A nanobody against a DUF2255 family protein

The nanobody covers a largely helical patch on the DUF2255 family protein of Limosilactobacillus fermentum, reaching onto the neighboring strands and loops. Every structure here is computed, and every effect is a prediction from those structures rather than a measurement.

Target: MTWTDEEIKQLEAASTIQNKPFGPDKATFTEDNPVWEVVVDGRLYTRGGNGTASRWYVNGTKNGGHIRLGNQEYAVDYRAVSDPAEVQAVTDAYQARATSAILTW

Starting nanobody: QVQLVESGGGLVQAGGSLRLSCTASGRGAEYYQKAWFRQAPGKEREFLATVQLFSSKEYYMDSVKGRFTISRDKGKNTVYLQMDSLKPEDTAVYYCTALNVYNFDDFYWGQGTQVTVSS

A model of the two together, with the target as the first chain:
Amino acid sequence: MTWTDEEIKQLEAASTIQNKPFGPDKATFTEDNPVWEVVVDGRLYTRGGNGTASRWYVNGTKNGGHIRLGNQEYAVDYRAVSDPAEVQAVTDAYQARATSAILTW
Amino acid sequence: QVQLVESGGGLVQAGGSLRLSCTASGRGAEYYQKAWFRQAPGKEREFLATVQLFSSKEYYMDSVKGRFTISRDKGKNTVYLQMDSLKPEDTAVYYCTALNVYNFDDFYWGQGTQVTVSS
């Protein structure tokens, strides 16, 4: 899916979004948990607090799911990122978010 | 889970120098971005400097640019603040902080180290 400019602004302003992967029936959510997200080149990315070992990663990449931002719910597909340049861009975005948080303390 | 210990504070004459150290310990301490803050008596805590974990880019409060330099050890568990040309106005408790770059609710503050600059 393609995010609108307004949706991108909302995603960038949010501390977390709710992540809701489906189980095998592609109808029942296995989780509804906060994740820290970044937006890079109009695309939404997330990493778990302990990396890619989380259960949502396995279920979501197989079965799809939803995310919720405030009161807005979106059906999404999850894609594992392996391209080194894309991984680096996401890492840089998290680093920038962390620096901004420190500066506003 | 992560513990921060500041050291290197003390009494110094105006115009002098001090080097503060902050050592992080605990699981994954090297993946936390460190920063220095200070708080003078009766004043609000203020940001001084931070260094980005991966890029090593340095950020400074305007009032300390050119006098204070942040740096860190190869292992990224120890961060330093070199303070030159010290003024009585720099008298404060200096705090080290650490923030998990992937989980912004996961952050820590050191207990602080006193720096006193006499005229």

Numbering is sequential along each chain, not by an antibody scheme. At the start, the binder's CDR1 and CDR2 lie against the helical surface around target Q95 and T99. Framework aromatics cover target I102, L103 and W105, while CDR3 extends to target W36 and R47. Each mutant is built on the baseline, the best design so far, and compared with it.

1. Here is how S55N+Y102R fares: it is predicted to bind worse. In the baseline, S55 of CDR2 makes a backbone hydrogen bond with target Q95, while Y102 of CDR3 lies against target Y94 and R47 and hydrogen-bonds to the latter. The mutant has no reliable pose. An arginine beside the target's R47 could be repelled, but the edits cannot be separated.

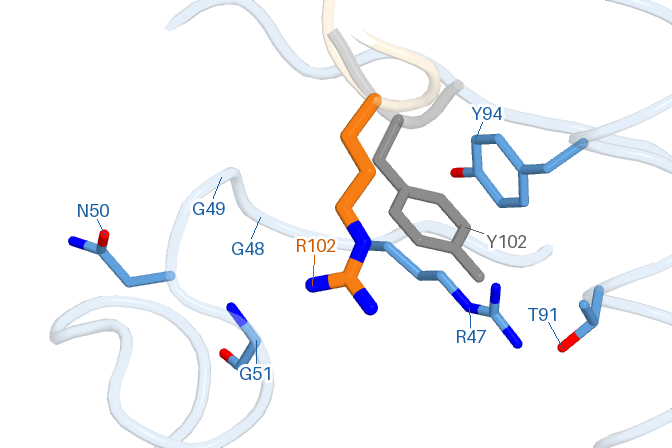
Y102R near target R47 and Y94, with the old side chain gray, the new one orange and target residues blue. Only one of the repeated predictions is pictured each time, with dashes for its possible hydrogen bonds; some don't hold up in repeat predictions, and the text doesn't count them.

2. The thing to know about Q52T is that it leaves predicted binding about the same. The CDR2 glutamine hydrogen-bonds to target Q95 and T99, whereas the shorter threonine only rests against Q95. Those bonds seem dispensable here, and the baseline keeps Q52.

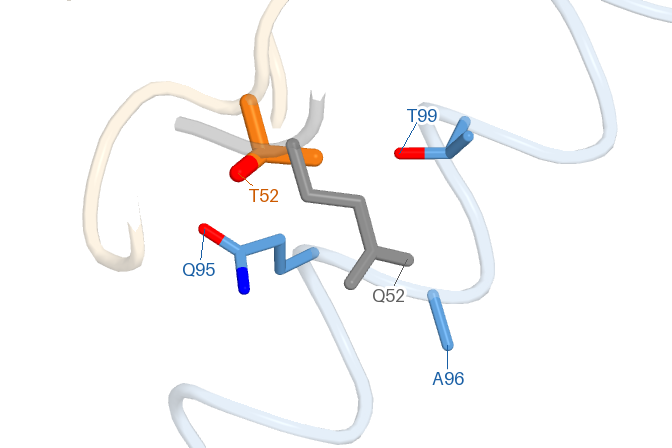
Q52T beside target Q95 and T99.

3. The modeled complex suggests that F104I tightens binding. In CDR3, the phenylalanine touches target W36, R97 and A98. Isoleucine instead fits against target R97 and A101, with a backbone hydrogen bond to target S15. Binder Y102 picks up contact with target W36 as binder D105 loses it. The smaller, branched side chain may let the loop settle better, and F104I joins the baseline.

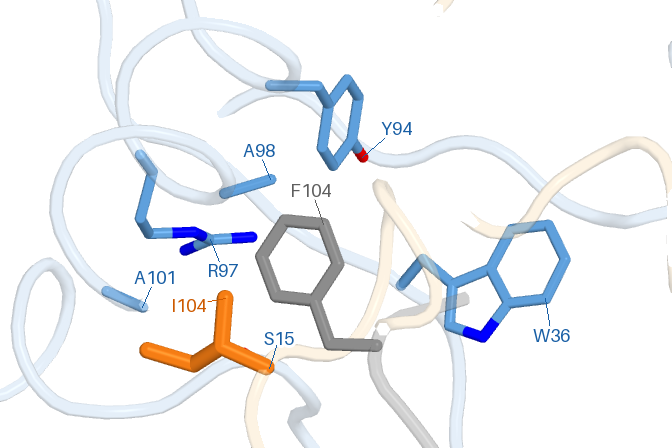
F104I among target S15, W36, R97 and A101.

4. Against this baseline, F54D+F107N is predicted to be about equivalent. Aspartate at CDR2 position 54 gives up the ring's contact with target T91, but keeps the packing and backbone hydrogen bond with target Q95. Asparagine at CDR3 position 107 still touches target W105. Neither edit is carried forward.

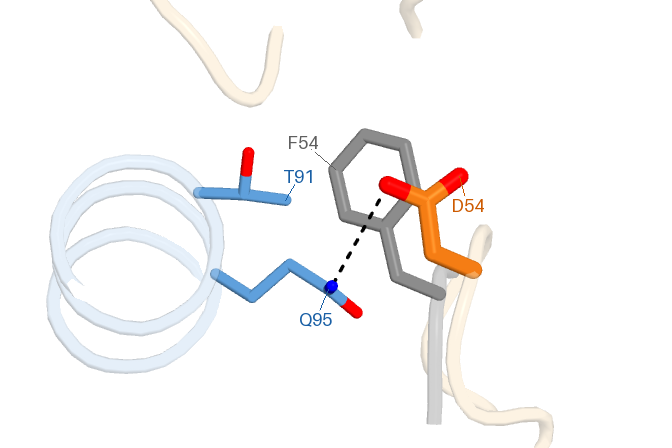
F54D beside target T91 and Q95.

5. With V101R, the prediction is much weaker binding. The CDR3 valine sits against A98 on the target's helix, and with arginine no dependable pose emerges. I infer that a long, charged side chain does not fit this close, nonpolar spot.

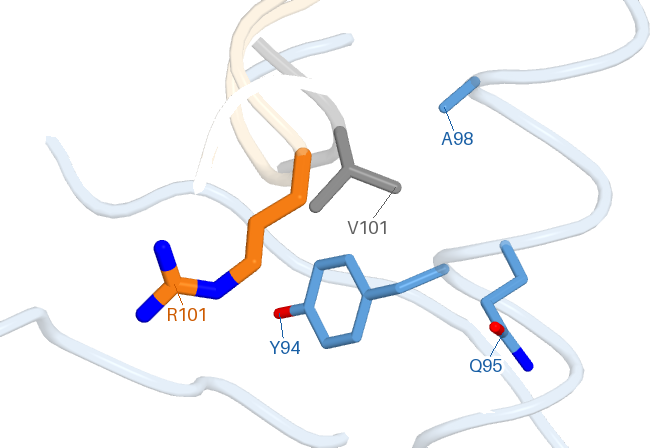
V101R near target Y94, Q95 and A98.

6. Q33Y+F54D greatly weakens the predicted interaction. Q33 of CDR1 normally hydrogen-bonds to target T99 and leans on target I102, while F54 contacts target T91 and Q95. The mutant cannot be placed with confidence. Since F54D was tolerated in mutant 4, suspicion falls on the bulky tyrosine, although it is not tested alone.

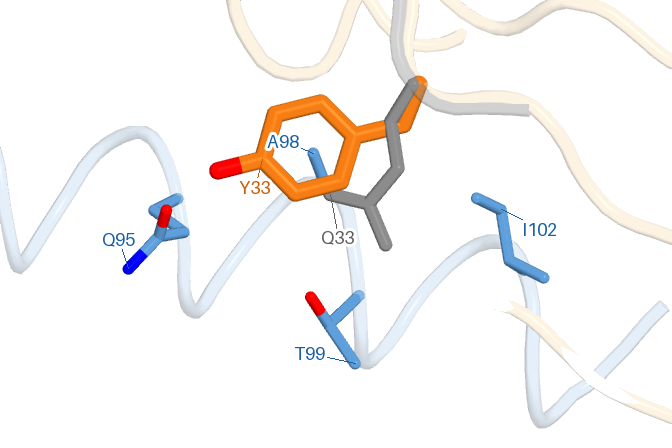
Q33Y laid onto the earlier design's pose, near target T99 and I102.

7. The model suggests that T50M+Q52H loosens binding. In CDR2, methionine extends the threonine's contact with target I102 to target T99 and L103. Histidine keeps the hydrogen bond to target T99 and still touches target Q95, but no longer bonds to it. Nearby, binder Q33 switches its hydrogen bond from target T99 to Q95, and binder Y59 leaves target T99. The larger residues may crowd their neighbors.

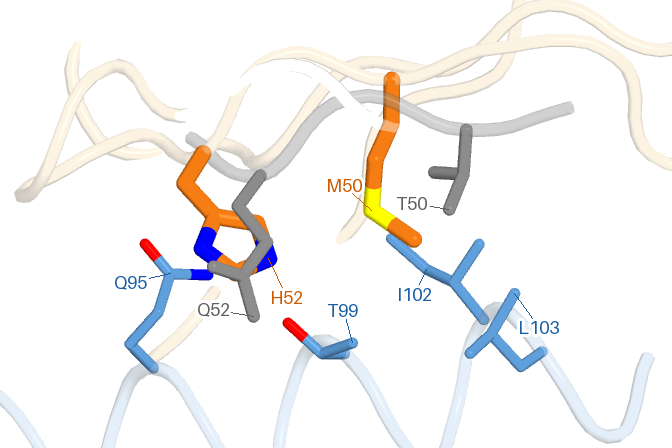
T50M and Q52H facing target Q95, T99, I102 and L103.

8. Compared with the baseline, Q33E+V101R comes out far worse in the prediction. Charges replace the glutamine at target T99 and I102 and the valine at target A98, and no trustworthy pose results. V101R alone does the same, so we learn little about the glutamate.

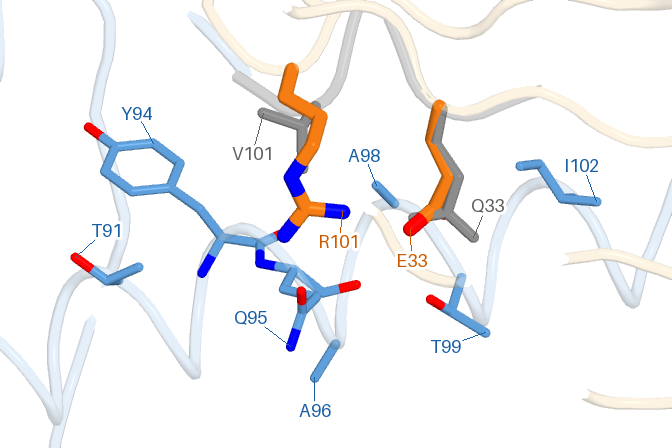
Q33E and V101R laid onto the earlier design's pose, near target A98, T99 and I102.

9. As for S55A+D105Y, it is predicted to bind better. Alanine only grazes target Q95, losing the serine's backbone hydrogen bond, but binder L53 and Q33 now bond to Q95, and binder Y59 gains target L103. In CDR3, D105 hardly reached target S15, whereas tyrosine lies across target A13, A14 and S15 and hydrogen-bonds to the A13 backbone. A ring suits such small residues and is the plausible source of the gain, though neither edit is isolated. Both enter the baseline.

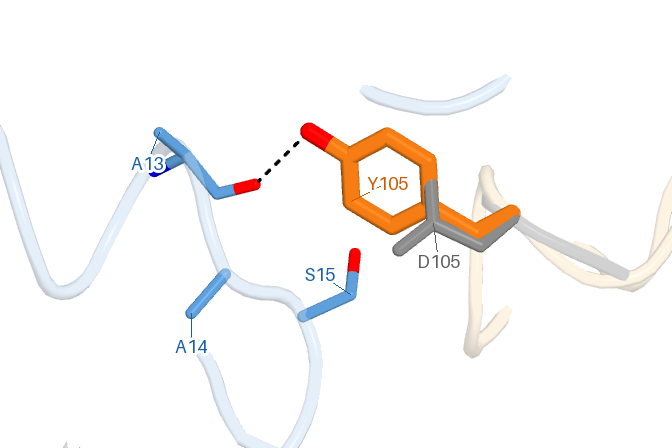
D105Y beside target A13, A14 and S15.

10. L99T+Y102V sharply weakens the modeled interaction. At CDR3 position 99, threonine keeps the leucine's contacts with target I102 and W105 but loses target A98. Valine at 102 still touches target W36, R47 and Y94, and adds target G48 and G49. Binder I104 and Y105, however, lose their hydrogen bonds to target S15 and A13, suggesting that the smaller residues shift the loop.

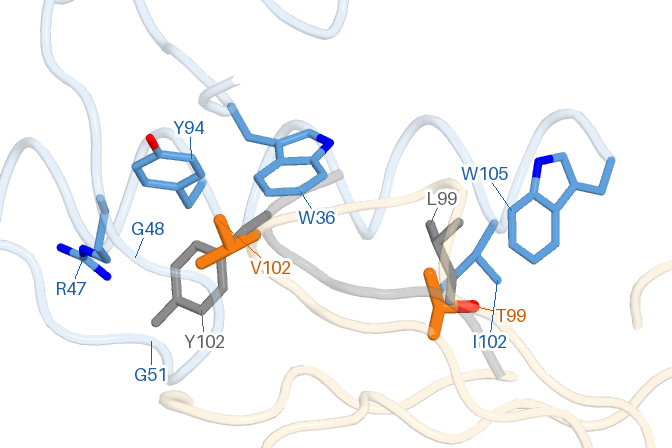
L99T and Y102V with target W36, R47, Y94, I102 and W105.

11. The computed complex points to much looser binding for V101F+Y102L. The baseline valine now contacts target Y94 and A98, but phenylalanine keeps only Y94. Leucine retains the tyrosine's partners, target W36, R47 and Y94. Again the hydrogen bonds to target S15 and A13 disappear, as does that between binder Q33 and target Q95. Either edit could be responsible.

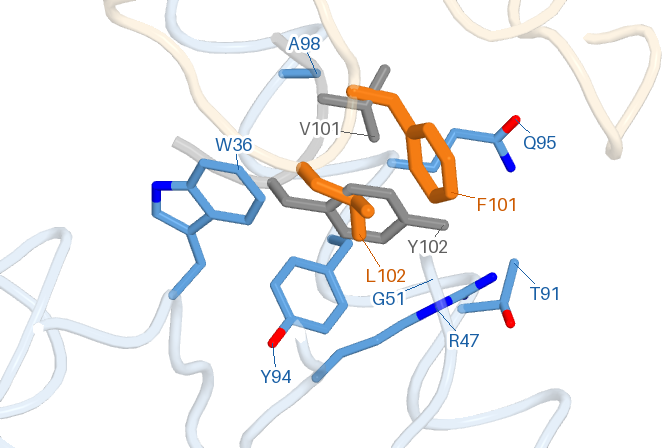
V101F and Y102L near target W36, R47, Y94 and A98.

12. Set against the baseline, Y102L+I104N is predicted to be far worse. It removes the ring at target W36, R47 and Y94, and puts a polar amide where isoleucine meets target R97 and A101. Both could cost nonpolar packing, but there is no credible pose to inspect.

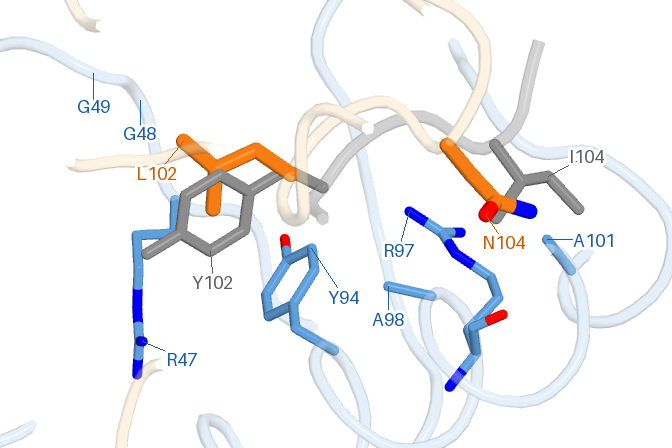
Y102L and I104N near target R47, Y94, R97 and A101.

13. Now take Y102N: it is expected to bind far worse. Asparagine keeps target R47 but loses target W36 and Y94, and the hydrogen bonds from binder I104 and Y105 go too. This single edit suggests that the tyrosine both fills its own site and positions the CDR3 residues that follow.

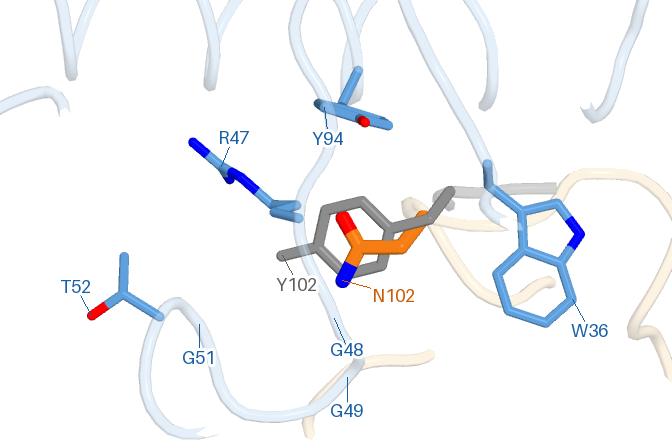
Y102N among target W36, R47 and Y94.

14. What matters about Y102W is that it greatly weakens predicted binding. Tryptophan touches target W36, R47 and Y94 just as tyrosine does, yet binder I104 loses its bond to target S15, binder Y105 leaves target A13, and binder F54 stops packing against target Q95. The site appears to need a particular shape, beyond simply an aromatic ring.

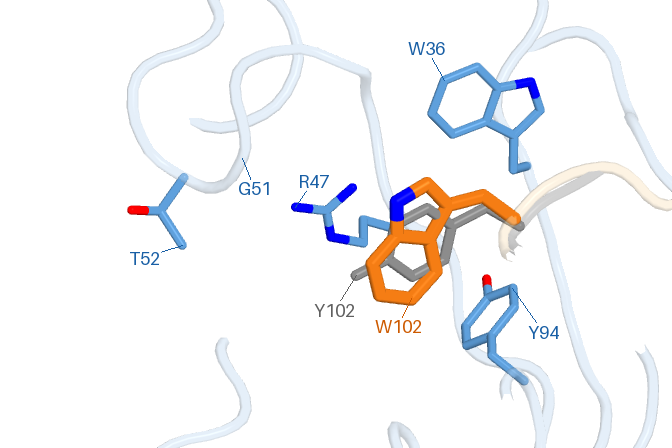
Y102W among target W36, R47 and Y94.

15. The model has A55R+Y102L loosening binding considerably. Where alanine just brushed target Q95, arginine reaches target Q88 and forms a salt bridge with target D92. Leucine keeps target R47 and Y94 but loses W36, and the bonds to target S15 and A13 vanish. Any benefit of the salt bridge is probably masked by replacing the tyrosine.

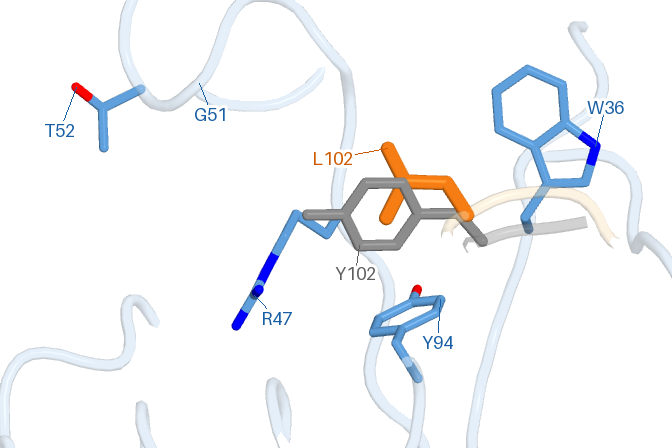
Y102L among target W36, R47 and Y94.

16. Relative to the baseline, Y31S+V101N is computed to be far worse. Y31 of CDR1 rests on target W36, while serine finds no stable partner. Asparagine only skims target Y94, Q95 and A98, where valine sat against Y94 and A98. The bonds to target S15 and A13 are lost even with binder Y102 present, so they seem to depend on the surrounding packing too.

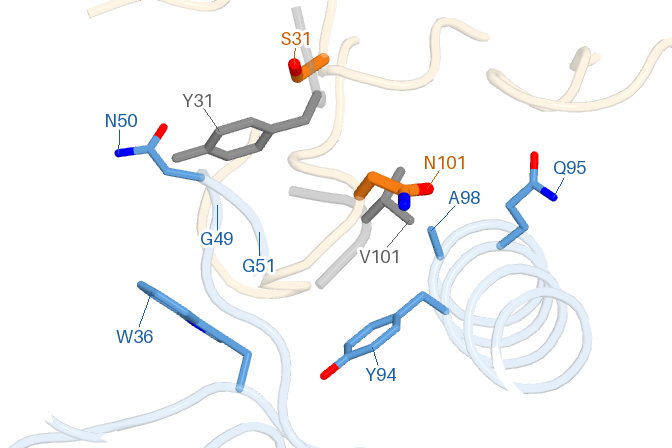
Y31S and V101N near target W36, Y94 and A98.

17. For Y102F+N103E, the forecast is much poorer binding. Phenylalanine keeps target R47 and Y94 but loses W36. In CDR3, the glutamate trades the asparagine's contact with target T16 for target W36 and G49, hydrogen-bonding to the G49 backbone. Binder T97 and L99 come away from target W105. The tyrosine hydroxyl may matter, but the added charge confounds that reading.

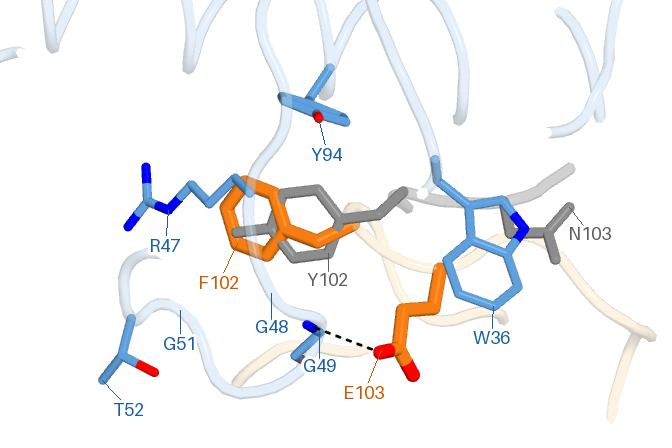
Y102F and N103E near target W36, R47, G49 and Y94.

18. Y31N+L99F greatly weakens the predicted interaction. Asparagine has no lasting contact to replace the tyrosine's with target W36. Phenylalanine keeps only target I102, where leucine also reached target A98 and W105, and binder Q33 and T50 lose their hold on target I102. The rigid ring may prop this region apart, though the edits are not separated.

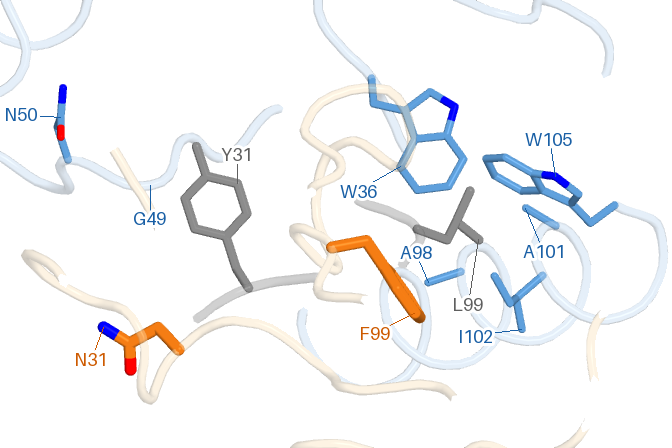
Y31N and L99F near target W36, A98, I102 and W105.

19. The modeled complex suggests that F107N loosens binding. Asparagine still touches target W105, but binder Y105 loses its packing on target A13 and A14, while binder Y102 gains a backbone hydrogen bond to target R97. This edit was tolerated alongside F54D in mutant 4, before D105Y. The phenylalanine may help position the added tyrosine, though the backgrounds differ in other ways.

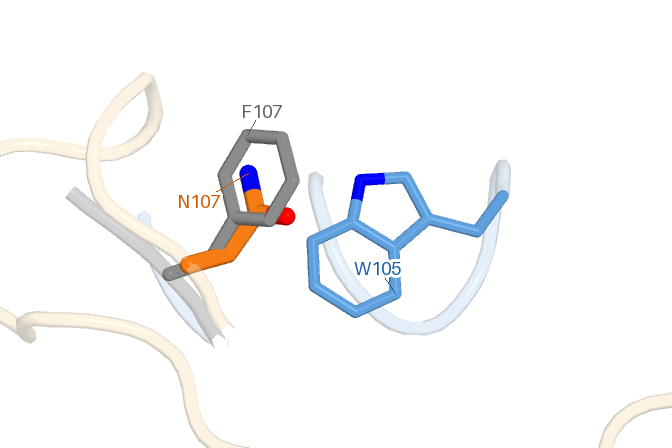
F107N beside target W105.

The best design overall is mutant 9, carrying S55A+F104I+D105Y. It is predicted to bind far better than the starting nanobody, with moderate confidence in the modeled interface.

Final nanobody: QVQLVESGGGLVQAGGSLRLSCTASGRGAEYYQKAWFRQAPGKEREFLATVQLFASKEYYMDSVKGRFTISRDKGKNTVYLQMDSLKPEDTAVYYCTALNVYNIYDFYWGQGTQVTVSS

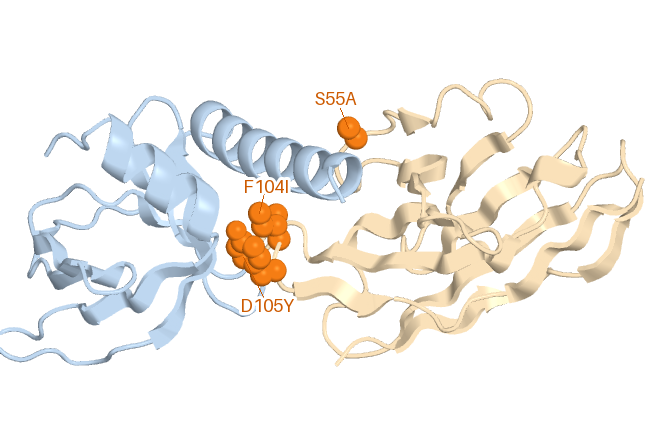
The whole final complex, with the target pale blue, the binder pale orange and the side chains that differ from the start as orange spheres.

The predictions favor a binder whose CDR3 fits this target closely. Tyrosine is preferred at binder position 102, against target W36, R47 and Y94: every mutant replacing it fares worse, including asparagine and tryptophan alone. Compact nonpolar side chains suit binder 101, against target Y94 and A98, and binder 104, against target R97 and A101. Tyrosine at binder 105, introduced together with alanine at 55, extends the interface over target A13 to S15.

Around these, the favored design covers target I102, L103 and W105 with hydrophobic residues, including binder F37, F47, L99, F107 and W109. Binder Q33 supplies hydrogen bonds to target Q95 and T99, and binder Y31 rests on target W36, though edits at 31, 33 and 99 are seen only in pairs. Binder positions 52 and 54 look more forgiving. The predictions argue against arginine at binder 101, against added bulk around binder 33 and 50, and against edits that gain a local contact while pulling CDR3 away from target A13 and S15.